# Editing a nanobody against glutaredoxin

The target is a glutaredoxin from Gammaproteobacteria.

Target sequence: MFDSWFNSPKTSVTEVTRTPEEQARVDAATATLALYQYDSCMFCARVRRAIAALKLDIEIRDVMMNRDHYRDLMTFGGSTTVPCLRIGKDDDPARSEWMYESADIVAYLERRFGAGATG

Starting nanobody, numbered sequentially along the chain: QVKLEESGGGSVQTGGSLRLTCAASGRTSRIYAMGWFRQAPGKEREFVSGIEWFVGITGYADSVKGRFTISRDNAKNTVDLQMNSLKPEDTAIYYCAARSHLRIETRAEDYAYWGQGTQVTVSS

All structures and binding effects described here are computed rather than measured.

## Variant 1

Q: The binder's Arg30, in CDR1, forms a salt bridge with target Asp68 and contacts Asn66 and His69. Its His101, in CDR3, lies against target Asp57, Ile58 and Glu59. What happens with glutamine in place of Arg30 and arginine in place of His101?

A: The pair is predicted to weaken binding sharply. No reliable complex emerges, and the starting design remains the parent.

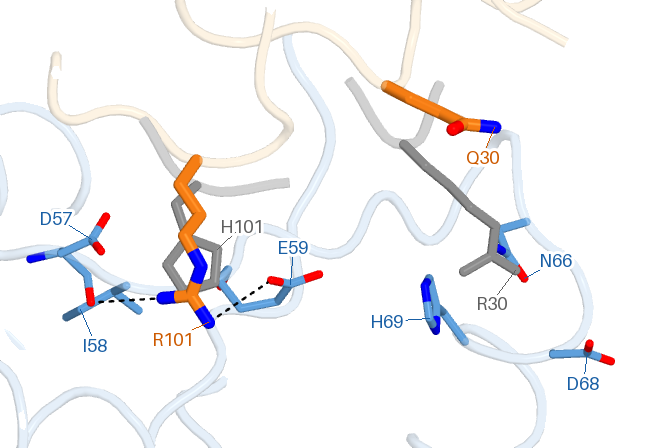
Glutamine 30 and arginine 101 (orange) and the old side chains (gray) are shown with target residues (blue) including Asp57 and Asp68. Here and below, any dashes link polar atoms that lie close in one sampled model; the discussion ignores those that don't recur across predictions.

## Variant 2

Q: What about leucine in place of the binder's Arg30 alone, the partner of target Asn66, Asp68 and His69?

A: This is predicted to diminish binding, so the parent stays. Leucine only grazes target Asn66, and the likely cost is that polar contacts vanish with nothing to replace them.

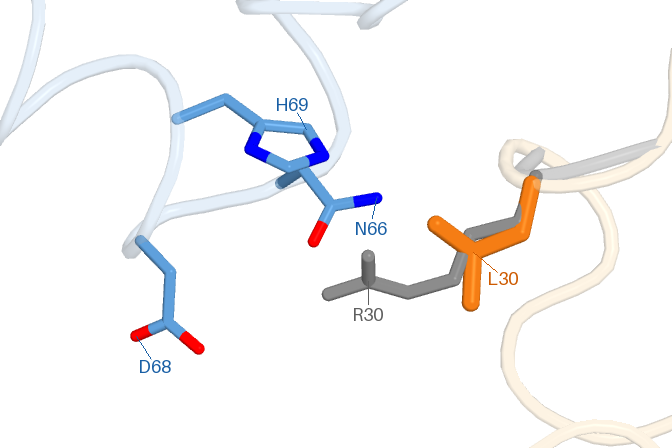
Leucine in place of Arg30 is shown with target Asn66, Asp68 and His69.

## Variant 3

Q: The binder's Tyr32, in CDR1, hydrogen-bonds to target Gln37 and Asp39 and rests on Ile60. How does asparagine in place of both Tyr32 and Arg30 fare?

A: It is predicted to be very damaging and is dropped. The binder finds no dependable position, perhaps because asparagine lacks the reach of either original residue.

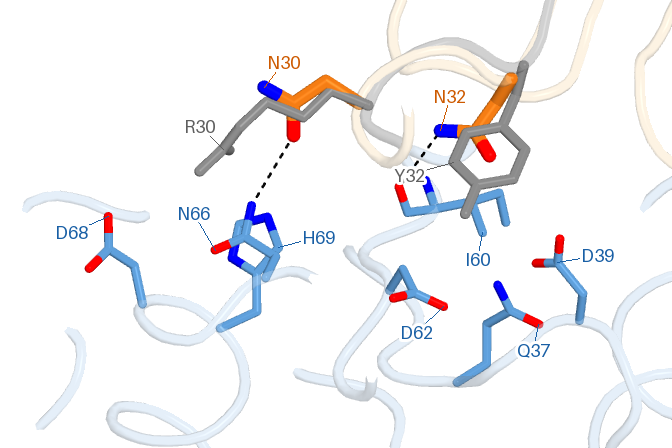
Asparagines 30 and 32 are shown with target Gln37, Asp39, Ile60 and Asp68.

## Variant 4

Q: In CDR3, Ser100 makes a backbone-to-backbone hydrogen bond with target Ile60, and Leu102 sits against target Arg48 and Ile60. What follows from lysine in place of Ser100 and proline in place of Leu102?

A: Together they are predicted to diminish binding greatly, and neither is kept. The binding mode becomes uncertain. Proline may distort the loop, though lysine could also be responsible.

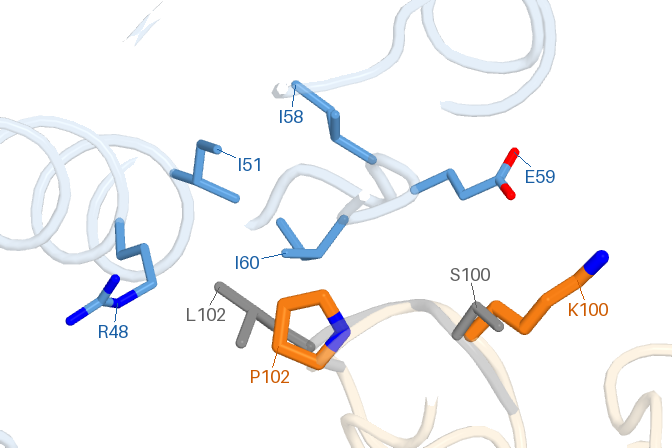
Lysine 100 and proline 102, laid onto the parent's pose, are shown with target Arg48 and Ile60.

## Variant 5

Q: Next to Leu102, the binder's Arg103 forms a salt bridge with target Asp27, hydrogen-bonds to the Lys55 backbone and touches Asp57. What of methionine in place of Leu102 and phenylalanine in place of Arg103?

A: The combination is predicted to weaken binding severely and is discarded. With no credible complex, the two edits' effects cannot be separated.

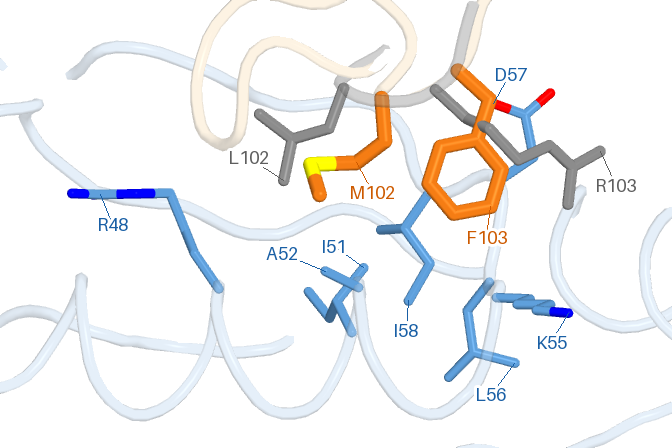
Methionine 102 and phenylalanine 103 are shown with target Arg48, Ile51, Lys55 and Asp57.

## Variant 6

Q: The binder's Tyr32 and Ser100 both meet target Ile60. What happens with glutamine in place of Tyr32 and lysine in place of Ser100?

A: The result is predicted to be highly damaging, and the parent stands. Docking is unreliable; losing the ring or crowding the backbone pairing could explain it.

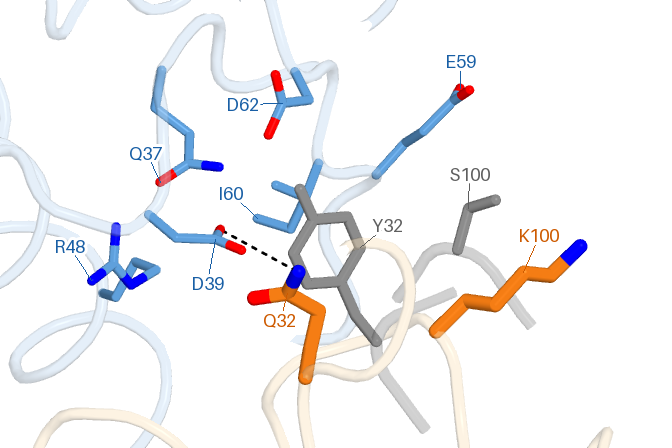
Glutamine 32 and lysine 100 are shown with target Gln37, Asp39, Glu59 and Ile60.

## Variant 7

Q: Arg99, in CDR3, forms a salt bridge with target Asp57, as the binder's Arg30 does with target Asp68. How do proline in place of Arg30 and serine in place of Arg99 fare?

A: They are predicted to weaken binding drastically and are set aside. No convincing complex forms, plausibly because two charge pairs disappear at once.

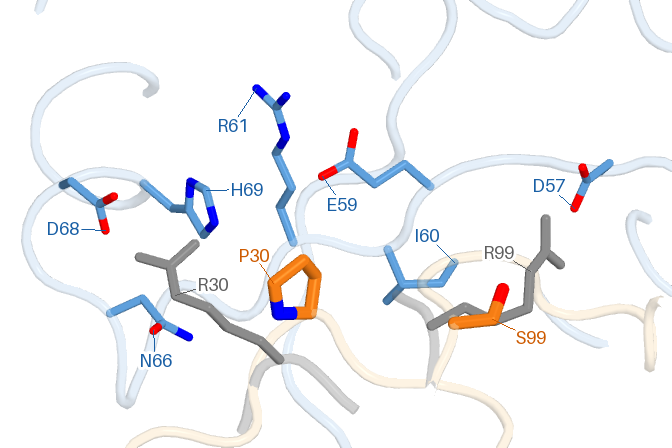
Proline 30 and serine 99, laid onto the parent's pose, are shown with target Asp57 and Asp68.

## Variant 8

Q: In CDR3, Glu105 lies near target Asp27 and Asp57, while Asp110 makes no lasting target contact. What comes of asparagine in place of Glu105 and lysine in place of Asp110?

A: This pair is predicted to strengthen binding and becomes the parent. Asn105 brushes target Asp57, and Lys110 makes no lasting contact. The binder's Arg103 leaves target Asp27 and Asp57 to rest on Lys55 and Leu56. Less repulsion from the acidic patch is a likely reason, though neither edit is isolated.

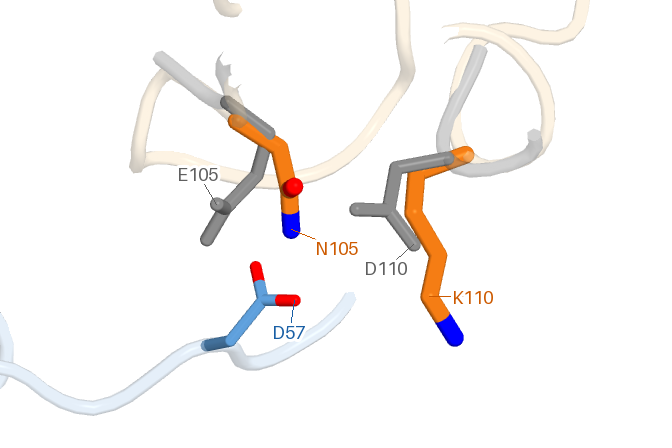
Asparagine 105 and lysine 110 are shown with target Asp57.

## Variant 9

Q: The binder's Arg103 now lies on target Lys55 and Leu56, and its Tyr32 still meets target Gln37, Asp39 and Ile60. What about leucine in place of Tyr32 and tyrosine in place of Arg103?

A: These edits are predicted to diminish binding steeply, and both are dropped. The binder's placement is uncertain. Leucine cannot supply Tyr32's hydrogen bonds, which may contribute.

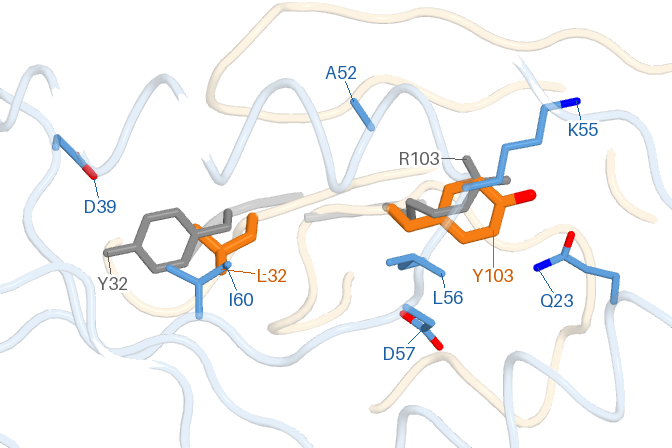
Leucine 32 and tyrosine 103 are shown with target Asp39, Lys55, Leu56 and Ile60.

## Variant 10

Q: Ile57, in CDR2, has no persistent target contact, whereas the binder's Arg99 pairs with target Asp57. What happens with threonine in place of Ile57 and isoleucine in place of Arg99?

A: The variant is predicted to weaken binding greatly, leaving the parent unchanged. No trustworthy pose appears, and the missing salt bridge is the more obvious suspect.

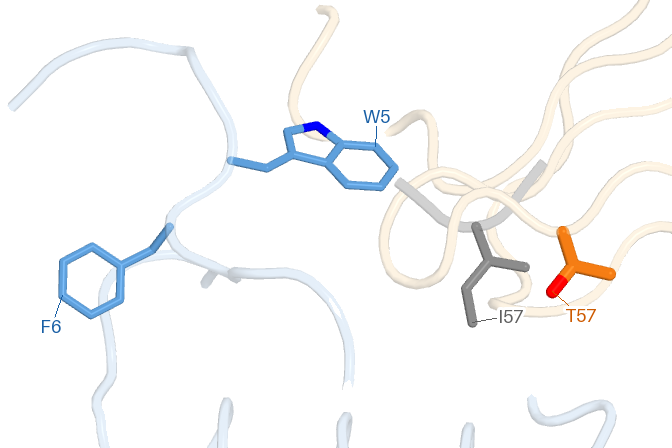
Threonine in place of Ile57 is shown with target Trp5 and Phe6.

## Variant 11

Q: Ser29, in CDR1, touches target Met65 and hydrogen-bonds to Asn66; the binder's Asn105 skims target Asp57. How do glycine in place of Ser29 and histidine in place of Asn105 fare?

A: They are predicted to be damaging and are not kept. Both new residues make only faint contact. The binder shifts, and its Arg30 loses its bonds to target Asn66 and Asp68, so glycine may loosen CDR1.

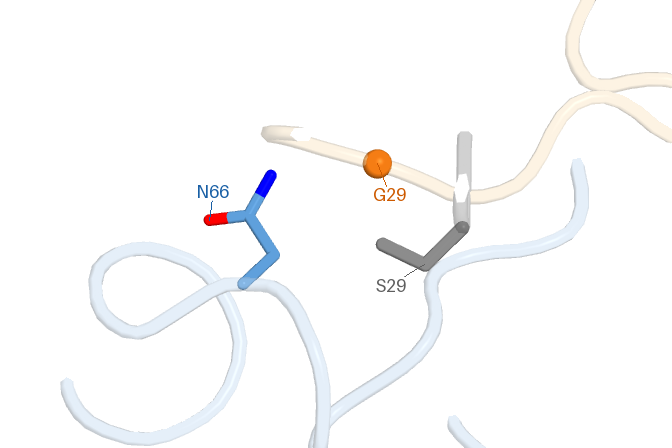
Glycine in place of Ser29 is shown with target Asn66, the old binder laid onto the new pose.

## Variant 12

Q: What does glutamine in place of the binder's Arg99, the partner of target Asp57, do alone?

A: It is predicted to diminish binding severely, so arginine stays. No reliable complex remains. Glutamine is polar but neutral, and like serine and isoleucine it cannot form the salt bridge, which therefore looks important.

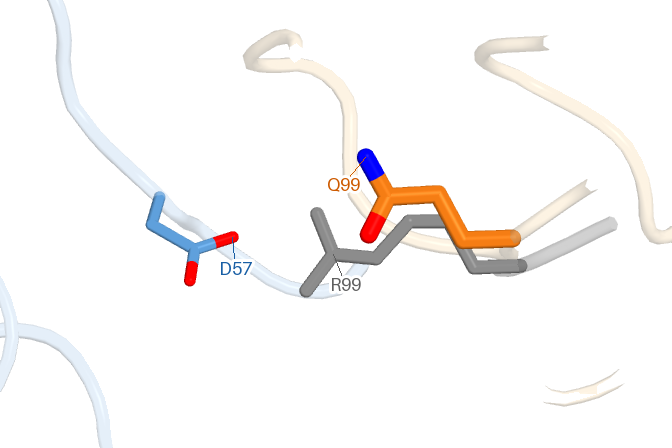
Glutamine in place of Arg99 is shown with target Asp57.

## Variant 13

Q: The binder's Arg103 rests on target Lys55 and Leu56. What follows from phenylalanine in place of Arg103 as a single edit?

A: It is predicted to boost binding, giving a new parent. The ring covers target Ile51, Ala52, Lys55, Leu56 and Asp57, a partly nonpolar patch that probably suits a flat hydrophobic group. In variant 5, the accompanying methionine or the earlier parent may have masked this benefit.

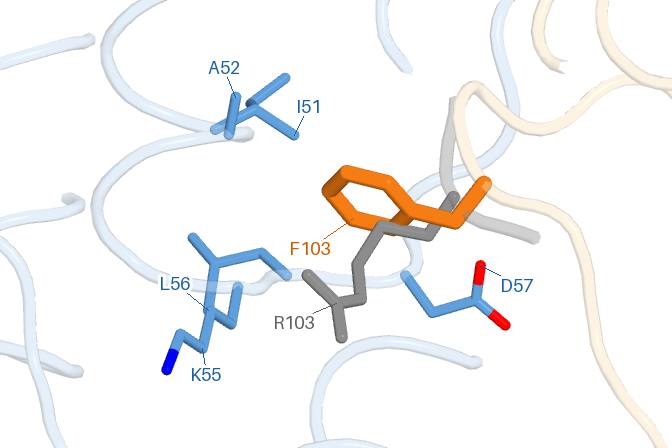
Phenylalanine in place of Arg103 is shown with target Ile51, Ala52, Lys55, Leu56 and Asp57.

## Variant 14

Q: Glu52, in CDR2, makes no steady contact with the target. What about asparagine in place of Glu52?

A: This edit is predicted to weaken binding and is discarded. Asparagine makes no steady contact either, yet the binder shifts and its Phe103 loses target Asp57. The contacts do not explain why.

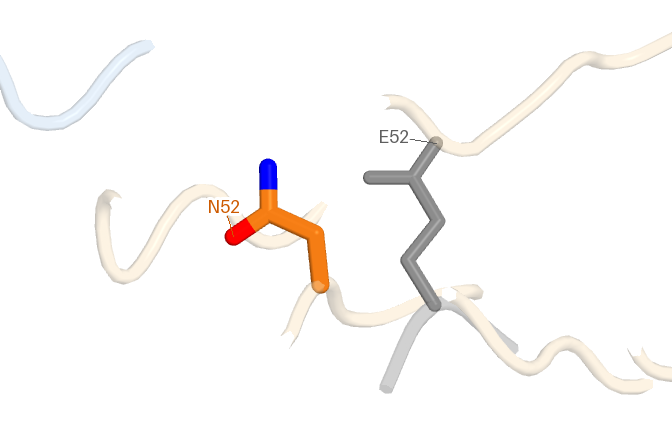
Asparagine in place of Glu52 is shown, with no target residue close enough to draw.

## Variant 15

Q: Phe54, in CDR2, lies against target Asp39 and Arg48, and the binder's Tyr32 meets target Gln37, Asp39 and Ile60. What happens with asparagine in place of Tyr32 and valine in place of Phe54?

A: Removing both rings is predicted to be very damaging, and the parent stays. No dependable complex forms, perhaps because the smaller side chains leave this surface uncovered.

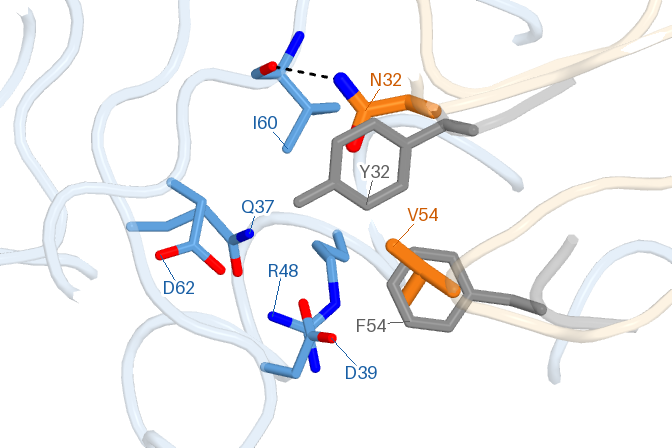
Asparagine 32 and valine 54 are shown with target Gln37, Asp39, Arg48 and Ile60.

## Variant 16

Q: The binder's Arg30 contacts target Asn66, Asp68 and His69, while Val55, in CDR2, has no lasting contact. How do serine in place of Arg30 and aspartate in place of Val55 fare?

A: The pair is predicted to be advantageous and becomes the parent. Ser30 only grazes target Asn66, and Asp55 makes no lasting contact. The binder's Ser29 loses its hydrogen bond to target Asn66 but gains contact with Asp62. Binder Arg27 settles against target Asn66, and binder Trp53 hydrogen-bonds to target Asp39. These gains may offset Arg30's loss, as did not happen with leucine, but neither edit can be credited alone.

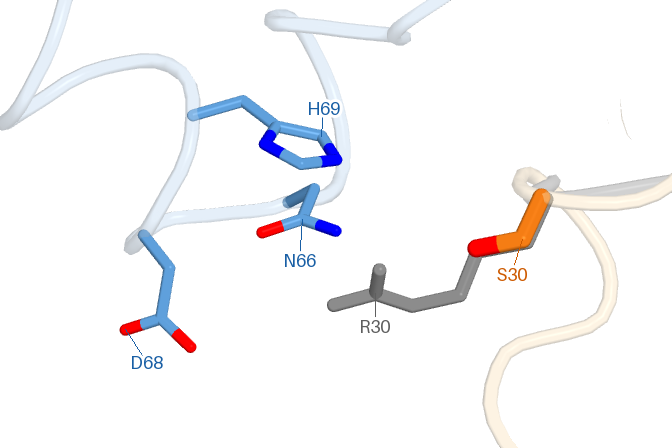
Serine in place of Arg30 is shown with target Asn66, Asp68 and His69.

## Variant 17

Q: The binder's Phe54 covers target Asp39 and Arg48, and its His101 lies along target Asp57, Ile58 and Glu59. What of glutamine in place of Phe54 and asparagine in place of His101?

A: They are predicted to diminish binding and are dropped. Asn101 keeps histidine's contacts and adds hydrogen bonds to target Asp57, and binder Tyr32 gains packing on target Asp39. However, Gln54 hardly reaches the target, binder Trp53 loses its hydrogen bond, and binder Phe103 loses target Ile51 and Asp57. These losses probably outweigh the gains.

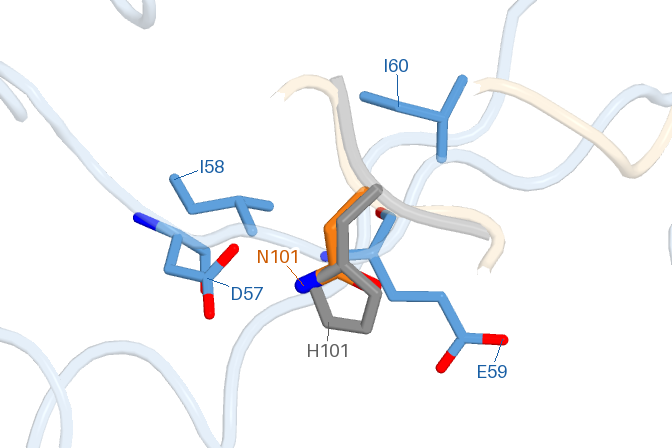
Asparagine in place of His101 is shown with target Asp57, Ile58, Glu59 and Ile60.

## Variant 18

Q: The binder's Leu102 nestles among target Arg48, Ile51 and Ile60. What does threonine in place of Leu102 do?

A: It is predicted to weaken binding sharply, so leucine stays. Threonine keeps both target isoleucines and hydrogen-bonds to the backbone of target Leu56 and Ile58, but loses Arg48. Binder Phe103 also loses target Ile51. Leucine's nonpolar bulk and shape seem to matter more than added hydrogen bonds.

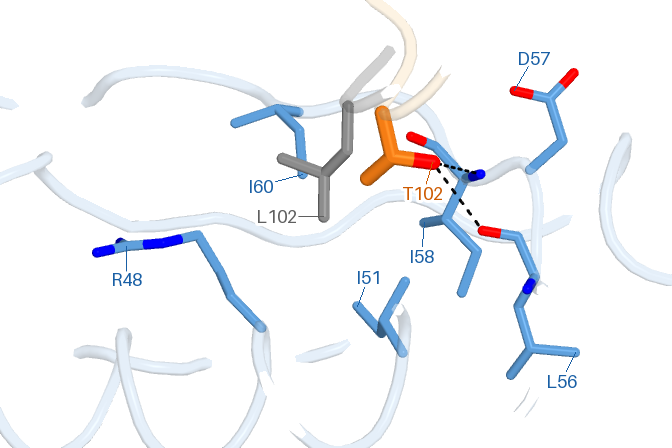
Threonine in place of Leu102 is shown with target Arg48, Ile51, Ile58 and Ile60.

## What the predictions favor

The best design is variant 16, which carries Ser30, Asp55, Phe103, Asn105 and Lys110. It is predicted to bind far better than the start, with a confidently modelled interface.

Final sequence: QVKLEESGGGSVQTGGSLRLTCAASGRTSSIYAMGWFRQAPGKEREFVSGIEWFDGITGYADSVKGRFTISRDNAKNTVDLQMNSLKPEDTAIYYCAARSHLFINTRAEKYAYWGQGTQVTVSS

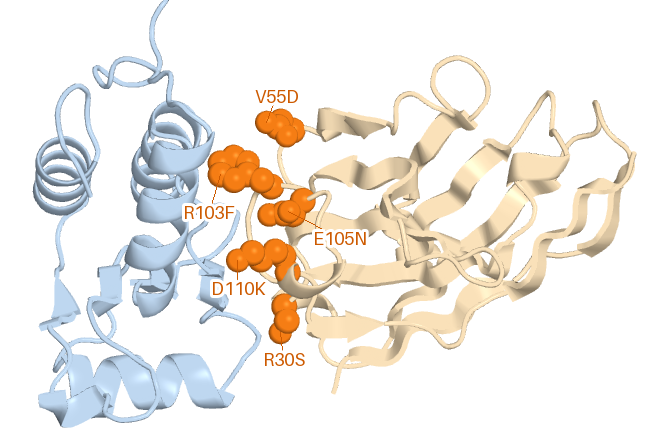
The final complex shows the target in pale blue and the binder in pale orange, with changed side chains as orange spheres.

The predictions favor a CDR3 with arginine at 99 for target Asp57, leucine at 102 among target Arg48, Ile51 and Ile60, and phenylalanine at 103 on the patch around target Ala52 and Leu56. Single edits support all three. Between them, binder Ser100 pairs its backbone with target Ile60, and binder His101 lies along target Asp57 to Glu59.

Aromatic residues at binder positions 32, 53 and 54 meet the target around Gln37, Asp39 and Arg48, although Tyr32 and Phe54 are changed only in paired edits and Trp53 never. Binder Ser29 touches target Asp62 and Met65. Binder Arg27 supplies the final salt bridge to target Asp68, so position 30 can be small in this setting.

The predictions argue against neutralizing binder Arg99, trading nonpolar packing for hydrogen bonds and, more tentatively, placing an acid near target Asp27 and Asp57. Even residues without steady target contact, such as binder Glu52, call for care.